# Mutating a nanobody against a Chitinophaga YbaK domain protein

The target was a YbaK/aminoacyl-tRNA synthetase-associated domain-containing protein from Chitinophaga, possibly a single domain of it.

Target sequence: MFFVSEIKETEPSEFKTPLQRMVYEMFREKEVKYERVDTDPAITMEDCVRIDERLNVKTVKTLFLCNRQQTNFYLVVTTAEKPFKTSDLSAELEISRLSFAPVDLLKSILGTDVGAVTVFGLMLDKQLNVQLVIDRDVLTEEWYGCSDGTTTSYLKLSTEWVLNEFIPAIGHAPKFVQL

Starting nanobody (VHH): QVQLQESGGGLVQAGGSLTLSCAVSGLTSSIVAMGWFRQAPGKEREFVAAIRTSDGKTYYTDSVKGRFTISRDNAKNTVFLQMNSLKPEDTAVYYCAALPPSSRGLVAKPGEYQYWGQGTQVTVSS

Backbone model:
């Protein structure tokens, strides 16, 4: 049976990754309000539905892409239900062909493992080498659901806070697209 | 950038066995799981099995558990599906697919897979 905890407003008692620790340290320092759940790793659509139902949020899909030479990187946030095609994104951005970035670069640049890609990985991108790209459909939701940097804990945050407080605070400027 | 080619399909009698192969080429460092899906005439593609590349963990749909085994040969960039105790209801076109990294590792959701082979027909006669 897929496990989802009750809603919590407190941080985990132990952190599984350095990025997860950084997320909650930042939440504490900035007095961020959030809800979260602990889960088993999600592997099916039904698992994701159970997370979204418990948090009463639509969790986003977050993808890490690069150009052929692996010199330009993109973190893309879109809605979970949409099929994603790299060609649609490259057309919207008016750039050459994109591919999914190698897993080793995901880990070294964003500090996340497979299945835990999250906007919070941008805290590690001090040189602003990653372009954040946000699908406008994400902006229609009052609440933003995402991983906390692990595959076993998920957050509900204000969309306004993510866009107007978090992203500017880490020095990033998103590009908005319609996917 | 990732190309997949299935082989090993064919006609087999009920109770028989087949091994499907999927040759993987191109930018394989961006693949986090390999999966097998199948589509019978008039039906949607359905999940059969997947293998996660980081640790080799495997996943199966209930109807094939104990009969099918997914495996991977890293040296040859090949994924296999060993199908034993085949039944007529296993008749379908079988597709190999590759999953890129994302915020979730949904190995059983076909819409998350970005790369697909052309398919190989498996027919199980009674």
């Amino acid at each position: 049976m897929f496990f989802v905890s009750e809603i919590k407003e407190t941080e985990p008692s132990e952190f599984k990754t350095p990025l997860q620790r950084m997320v909650y340290e930042m939440f504490r320092e900035k007095e961020v309000k959030y809800e979260r759940v602990d889960t088993d790793p999600a592997i099916t659509m039904e698992d994701c539905v159970r997370i979204d139902e418990r948090l009463n949020v639509k969790t986003v899909k977050t993808l890490f892409l690069c150009n052929r030479q692996q010199t330009n990187f993109y973190l893309v946030v879109t809605t979970a239900e949409k099929p994603f095609k790299t060609s649609d994104l490259s057309a919207e951005l008016e750039i050459s062909r994109l591919s999914f970035a190698p897993v080793d670069l995901l880990k070294s640049i964003l500090g996340t493992d497979v299945g835990a890609v999250t906007v919070f990985g941008l805290m590690l991108d001090k040189q602003l080498n990653v372009q954040l790209v946000i699908d406008r459909d994400v902006l229609t939701e009052e609440w933003y659901g995402c991983s906390d940097g692990t595959t076993t804990s998920y957050l509900k945050l204000s969309t306004e806070w993510v866009l107007n407080e978090f992203i500017p605070a880490i020095g990033h400027a998103p590009k908005f697209v319609q996917l | 950038q990732v190309q997949l080619q299935e082989s090993g399909g064919g006609l087999v009698q009920a109770g028989g066995s087949l091994t499907l192969s999927c040759a993987v080429s191109g930018l394989t460092s961006s693949i986090v799981a390999m999966g097998w899906f199948r589509q019978a005439p008039g039906k949607e593609r359905e999940f059969v099995a997947a293998i996660r590349t980081s640790d080799g963990k495997t996943y199966y749909t209930d109807s094939v558990k104990g009969r099918f085994t997914i495996s991977r040969d890293n040296a040859k960039n090949t994924v296999f599906l060993q199908m034993n105790s085949l039944k007529p209801e296993d008749t379908a076109v079988y597709y190999c697919a590759a999953l890129p990294p994302s915020s979730r590792g949904l190995v059983a959701k076909p819409g998350e897979y970005q790369y697909w082979g052309q398919g190989t027909q498996v027919t199980v006669s009674s």

The site consisted mostly of target loops, including A42 to T44, F84 and K85, S99 to P102, and V114 to V117. It also took in the strand segment K61 to L63 and helical residues such as M45, C48 and T86. All structures and binding effects here were computed rather than measured, and may be mistaken.

Each candidate was made from the best design so far, called the reference, and compared with it. Mutations were always in the binder. Numbering runs sequentially along each chain and follows no antibody scheme.

## P100→R

P100→R, in CDR3, ranked worse than the starting design. The proline had rested against target F100, whereas the arginine candidate could not be placed reliably. A compact, rigid ring may have suited that aromatic surface better than a long, charged side chain.

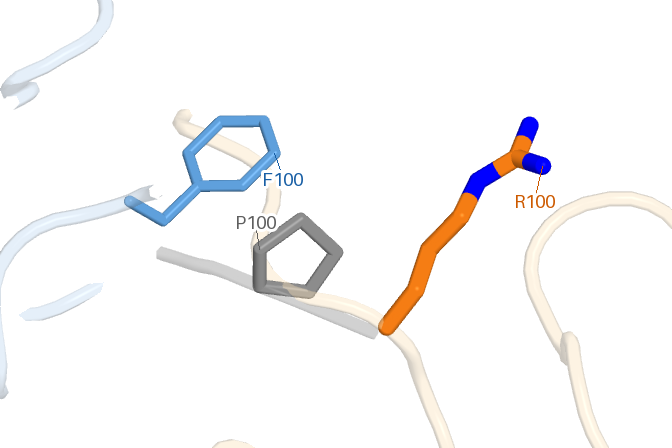
P100→R beside target F100, with the old side chain in gray, the new one in orange and target residues in blue. Throughout, dashed lines are the polar contacts of just the one model drawn; the text goes by what most predictions agree on, which may be fewer bonds.

## L99→M

L99→M was predicted to be harmful. This CDR3 leucine had no consistent contact with the target, yet replacing it left the binding pose uncertain. The contacts did not explain the loss, though an effect on loop shape was possible.

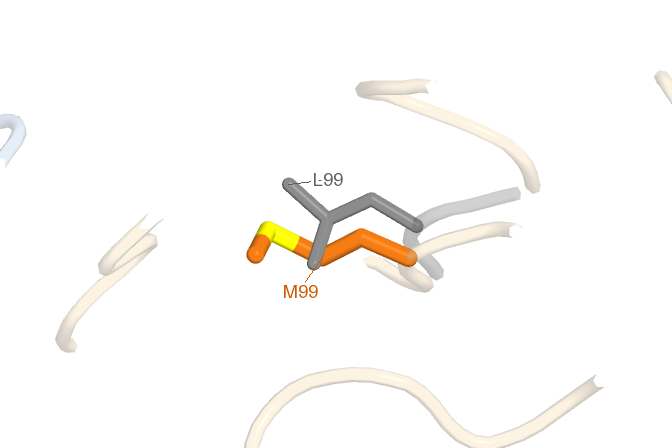
L99→M, with no target residue near enough to be drawn.

## S29→R

In CDR1, S29→R ranked about level with the reference and was not kept. Arginine preserved the backbone hydrogen bond to target V103, and added packing against target P102 and a salt bridge to D104. The cost of ordering and desolvating a flexible, charged side chain may have cancelled those gains.

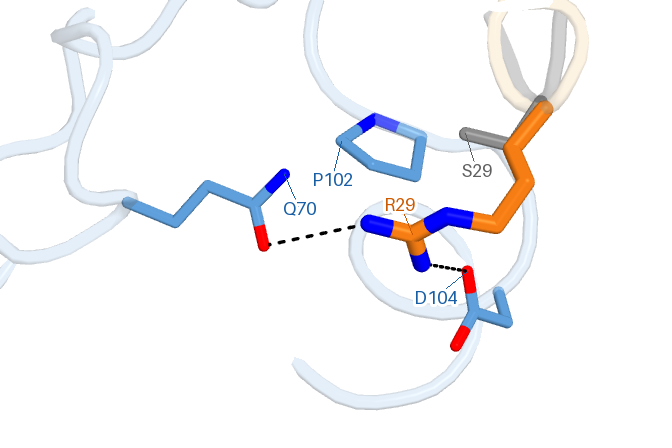
S29→R with target Q70, P102 and D104.

## L106→M

The CDR3 mutation L106→M was expected to hurt. Leucine had nestled against target A42, I43, T44 and C48, while methionine gave no dependable pose. Both are hydrophobic, so shape or flexibility may have made the difference.

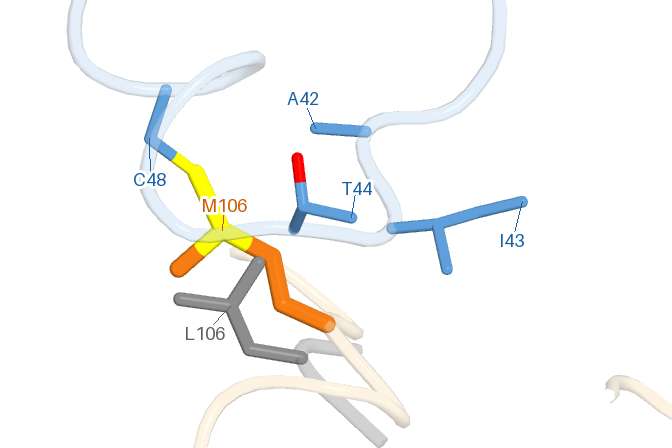
L106→M among target A42, I43, T44 and C48.

## S102→L

S102→L, also in CDR3, was predicted to be harmful. The serine's backbone had hydrogen bonded to that of target G115, and with leucine the binder found no settled position. Backbone pairing requires two chains to approach closely, which a bulkier side chain may have prevented.

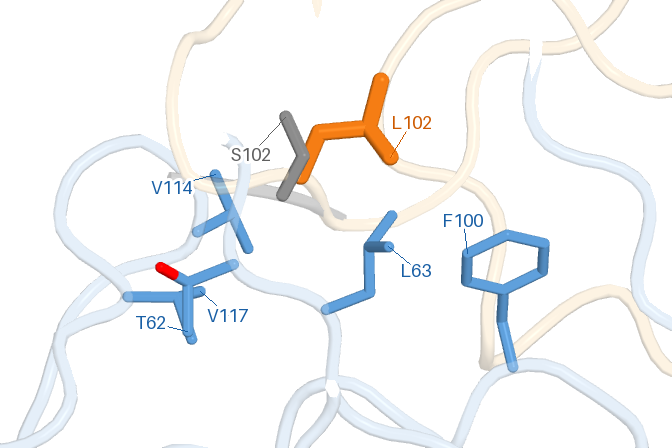
S102→L with target T62, L63, F100, V114 and V117.

## Y59→M

The candidate carrying Y59→M in CDR2 ranked worse. Tyrosine had lain against target I43, and the modelled complex became uncertain without it. Its broad ring probably covered the isoleucine in a way that a slender methionine could not.

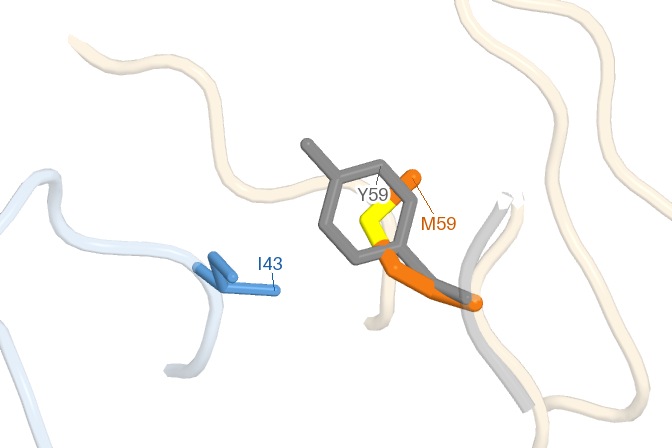
Y59→M next to target I43.

## E112→P

E112→P, late in CDR3, was expected to hurt badly. Glutamate had formed a salt bridge with target K61, and the proline candidate had no trustworthy placement. Proline removes the charge, restricts the backbone and lacks an amide hydrogen, so a distorted loop could have mattered as much as the missing salt bridge.

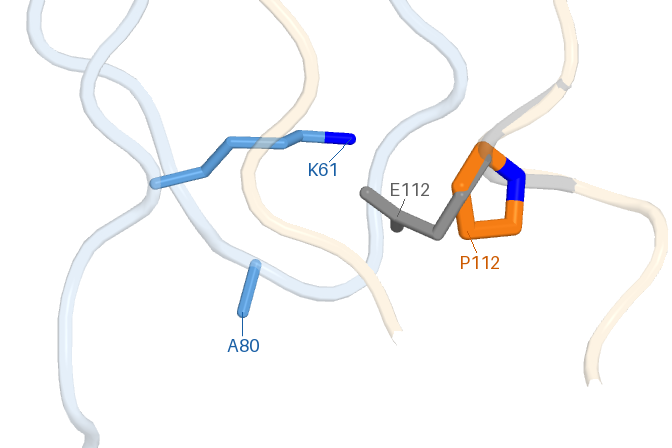
E112→P laid onto the earlier design's pose, near target K61 and A80.

## L106→E

L106→E was predicted to be harmless but no improvement, so leucine stayed. Where leucine had touched target A42, I43, T44 and C48, glutamate held on to C48 alone. Elsewhere, binder P101 gained packing against the target's own L106, and binder R104 gained a hydrogen bond to the backbone of target T59.

Those adjustments may have offset the lost packing. Since glutamate was tolerated and methionine was not, hydrophobicity alone was a poor guide to this position.

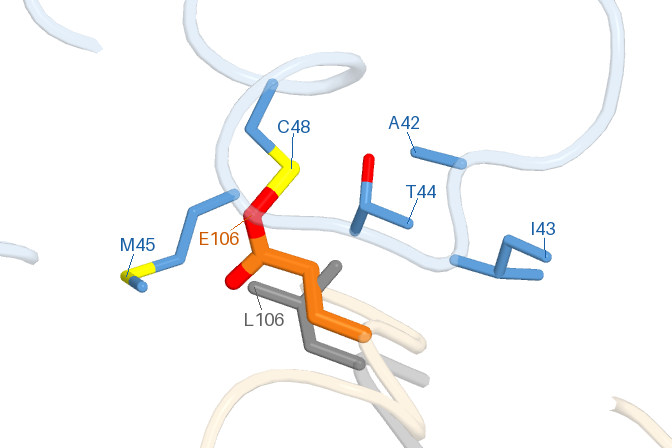
L106→E alongside target A42, I43, T44, M45 and C48.

## S30→L

With S30→L in CDR1, the design ranked far worse. Serine had sat against target F100, but the leucine version yielded no reliable complex. Although leucine often packs well on an aromatic ring, this spot may have had room only for something small.

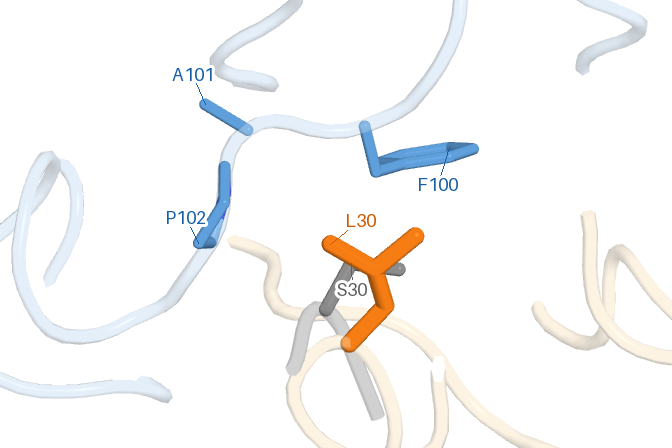
S30→L facing target F100, A101 and P102.

## G105→I and Q114→Y

Together, the CDR3 mutations G105→I and Q114→Y ranked far better, and this candidate became the reference. Glycine had only grazed target A42, I43 and G115, whereas isoleucine packed against target V114 and G115. Glutamine had touched target F100 and hydrogen bonded to the backbone of F84. Tyrosine kept the F100 contact, lay against target K85 and T86, and hydrogen bonded to both the backbone and the side chain of T86.

Nearby, binder P101 picked up target V114, while binder R104 lost its packing on target C48. Isoleucine plausibly filled empty space, and tyrosine offered a flat packing surface with a polar tip. Neither mutation was tried alone, so the credit could not be divided.

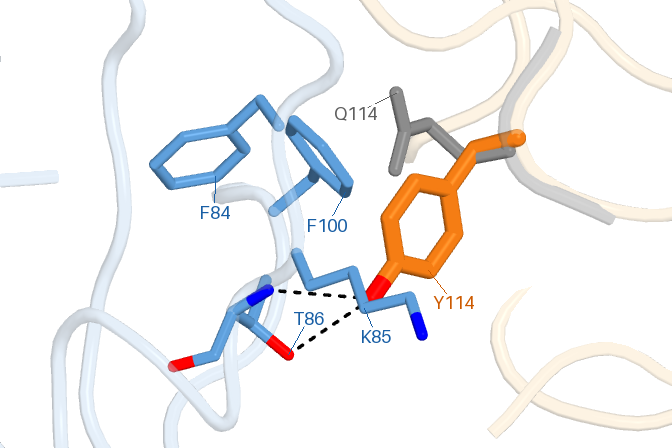
Q114→Y with target F84, K85, T86 and F100.

## M34→V

M34→V was expected to make little difference and was not carried forward. Neither residue at this CDR1 position made lasting contact with the target. The nanobody apparently accommodated the smaller hydrophobic side chain without disturbing its binding face.

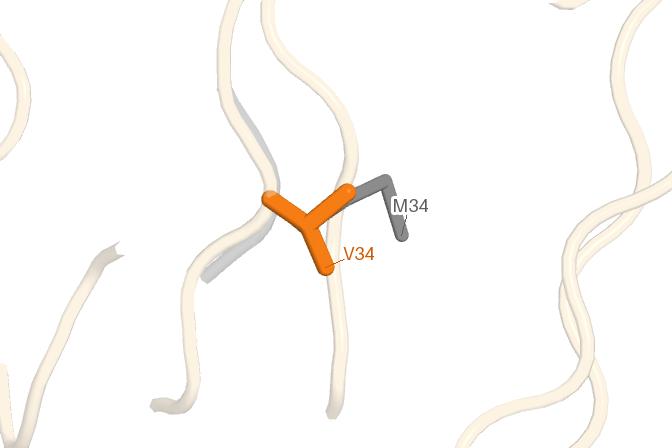
M34→V, too far from the target for any of its residues to be drawn.

## A108→K

A108→K in CDR3 was predicted to be helpful and joined the reference. Alanine had been making only glancing contact with target I43 and T44. Lysine packed against both and restored a backbone hydrogen bond to I43 that had been present in the starting design. No salt bridge appeared, so the benefit probably came from the hydrocarbon stem of lysine and a better seated backbone.

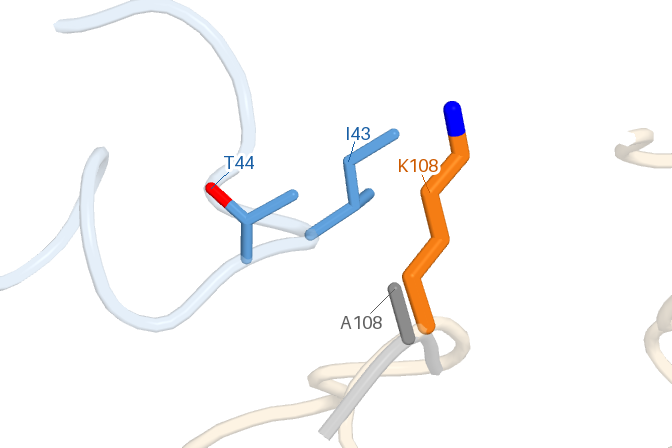
A108→K beside target I43 and T44.

## L106→M and Y115→W

The pairing of L106→M with Y115→W ranked worse, and both were dropped. Methionine retained target I43, T44 and C48 but gave up leucine's contacts with A42 and M45. At the end of CDR3, tryptophan pressed against target F100, which tyrosine had hardly reached. Binder S103 also gained a hydrogen bond to the backbone of target V60, and binder Y114 gained packing on target T86.

Methionine was the likelier culprit, having already ranked worse alone, but the effect of tryptophan was never isolated.

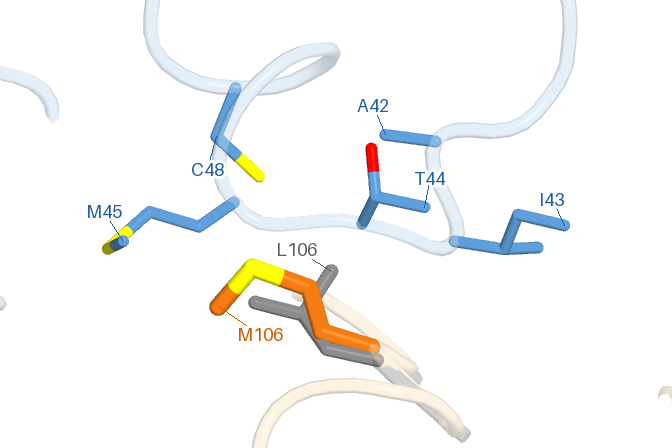
L106→M with target A42, I43, T44, M45 and C48.

## S102→G

S102→G left the ranking essentially unchanged, and serine was retained. In the reference, its backbone had paired with target G115 and V117, while glycine paired with V114, A116 and V117. Binder P101 gained contact with target L106 and binder Y114 with target T86, but binder S103 lost its packing on target V117.

Position 102 seemed to work mainly through its backbone. That would explain why removing the side chain was tolerated while enlarging it to leucine was not.

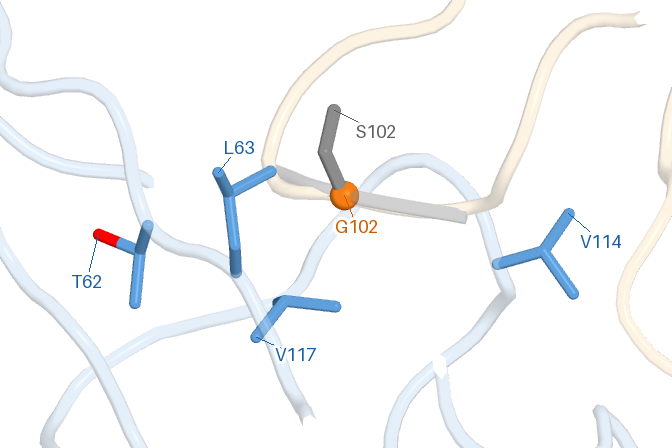
S102→G near target T62, L63, V114 and V117.

## S103→Y and Y114→H

Combining S103→Y and Y114→H was predicted to be very harmful. Serine, in the middle of CDR3, had hydrogen bonded to the backbone of target T62 and tucked against T62 and V117. Binder Y114 had engaged target K85, T86 and F100. With both replaced, no convincing pose emerged. A ring at 103 may have crowded the target strand, and the shorter histidine may have fallen short of T86, but their shares were unknown.

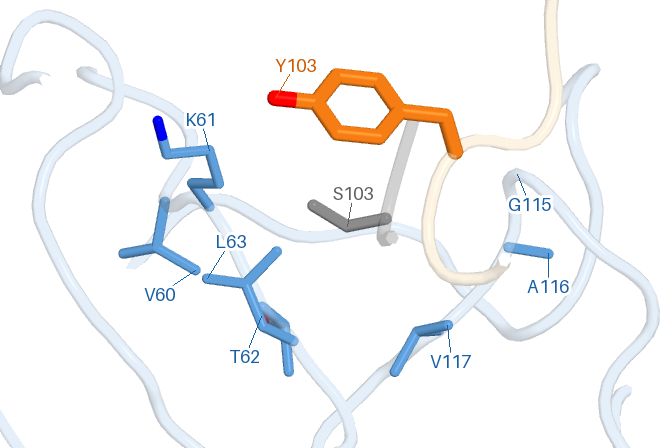
S103→Y laid onto the earlier design's pose, among target V60 to L63 and G115 to V117.

## S103→I

On its own, S103→I ranked far worse. Serine's close fit against target T62 and V117 gave way to an ill-defined complex. Isoleucine has no hydroxyl to offer the T62 backbone and adds a branch right beside the main chain. Either could have been costly at a position that appeared to need a small, polar residue.

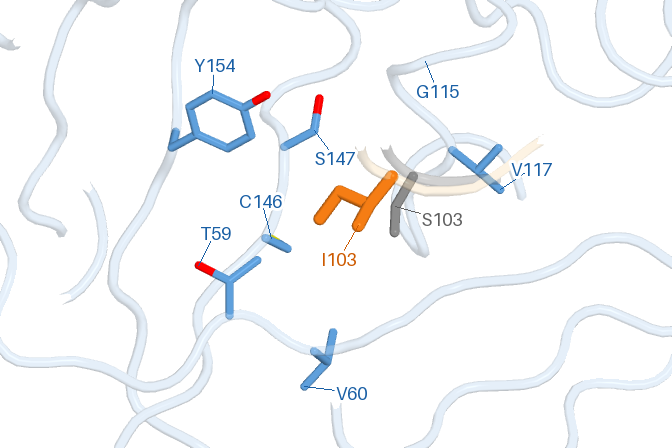
S103→I with target T59, V60, G115, V117, C146, S147 and Y154.

## S102→G and Y114→D

S102→G together with Y114→D was expected to hurt greatly. In the reference, these positions had supplied backbone bonds to target G115 and V117, packing on K85 and F100, and hydrogen bonds to T86. The double mutant could not be positioned with any certainty.

Because S102→G alone had been neutral on the same reference, suspicion fell on aspartate. It probably lacked the reach and surface of tyrosine, and any attraction to target K85 did not compensate.

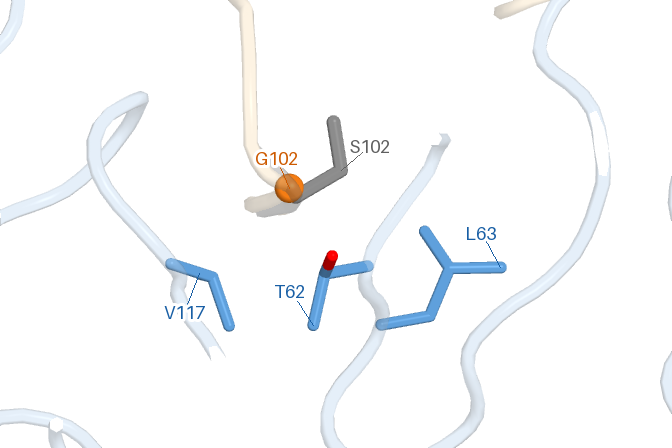
S102→G beside target T62, L63 and V117.

## K109→A

K109→A in CDR3 ranked better and became the reference. Lysine had leaned on target M45, while alanine only brushed I43 and M45, so the contacts did not account for the gain. One possibility was that removing a flexible, charged group beside a hydrophobic patch was worth more than the packing it provided.

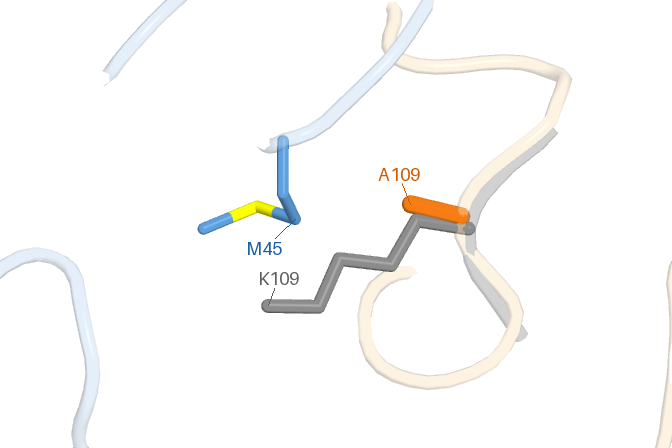
K109→A next to target M45.

## The design with G105→I, A108→K, K109→A and Q114→Y

The best design overall carried G105→I, A108→K, K109→A and Q114→Y, all in CDR3. It ranked far better than the starting nanobody, and its interface was predicted with confidence.

Final sequence: QVQLQESGGGLVQAGGSLTLSCAVSGLTSSIVAMGWFRQAPGKEREFVAAIRTSDGKTYYTDSVKGRFTISRDNAKNTVFLQMNSLKPEDTAVYYCAALPPSSRILVKAPGEYYYWGQGTQVTVSS

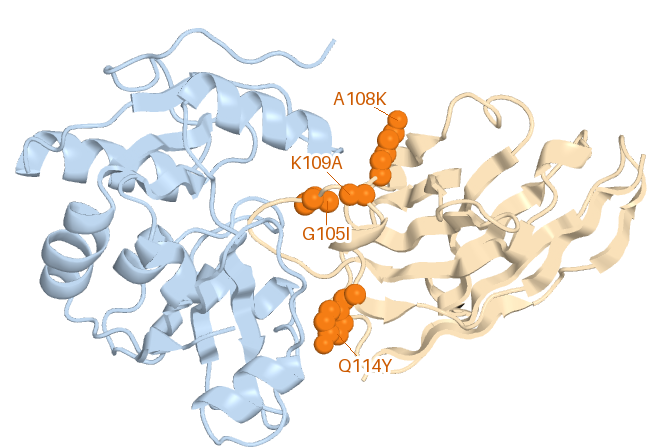
The final complex, with the target in pale blue, the binder in pale orange and the mutated side chains as orange spheres.

## What this target wants from a binder

The predictions favored a CDR3 whose backbone lay close against the target. In the final model, binder S102 paired with target V114 and V117, binder S103 with target T62, and binder V107 and K108 with target I43. Serine or glycine suited position 102, and serine was preferred at 103. Every candidate that added bulk at either position ranked worse.

Around that core, the predictions favored isoleucine at 105 against target V114 and G115, together with tyrosine at 114 spanning target K85, T86 and F100. They also preferred a long lysine at 108 over target I43 and T44, and a small alanine at 109. Binder S30 and P100 were best left compact against target F100, and binder Y59 aromatic against target I43. Leucine fitted position 106, where glutamate was tolerated too.

The changes to avoid, by these predictions, were large side chains at binder positions 30, 102 and 103, arginine at 100, proline at 112, methionine at 59, 99 or 106, and probably aspartate at 114. An added salt bridge from position 29 brought no net gain, which suggested that close fit and backbone hydrogen bonding mattered more here than extra charge pairs.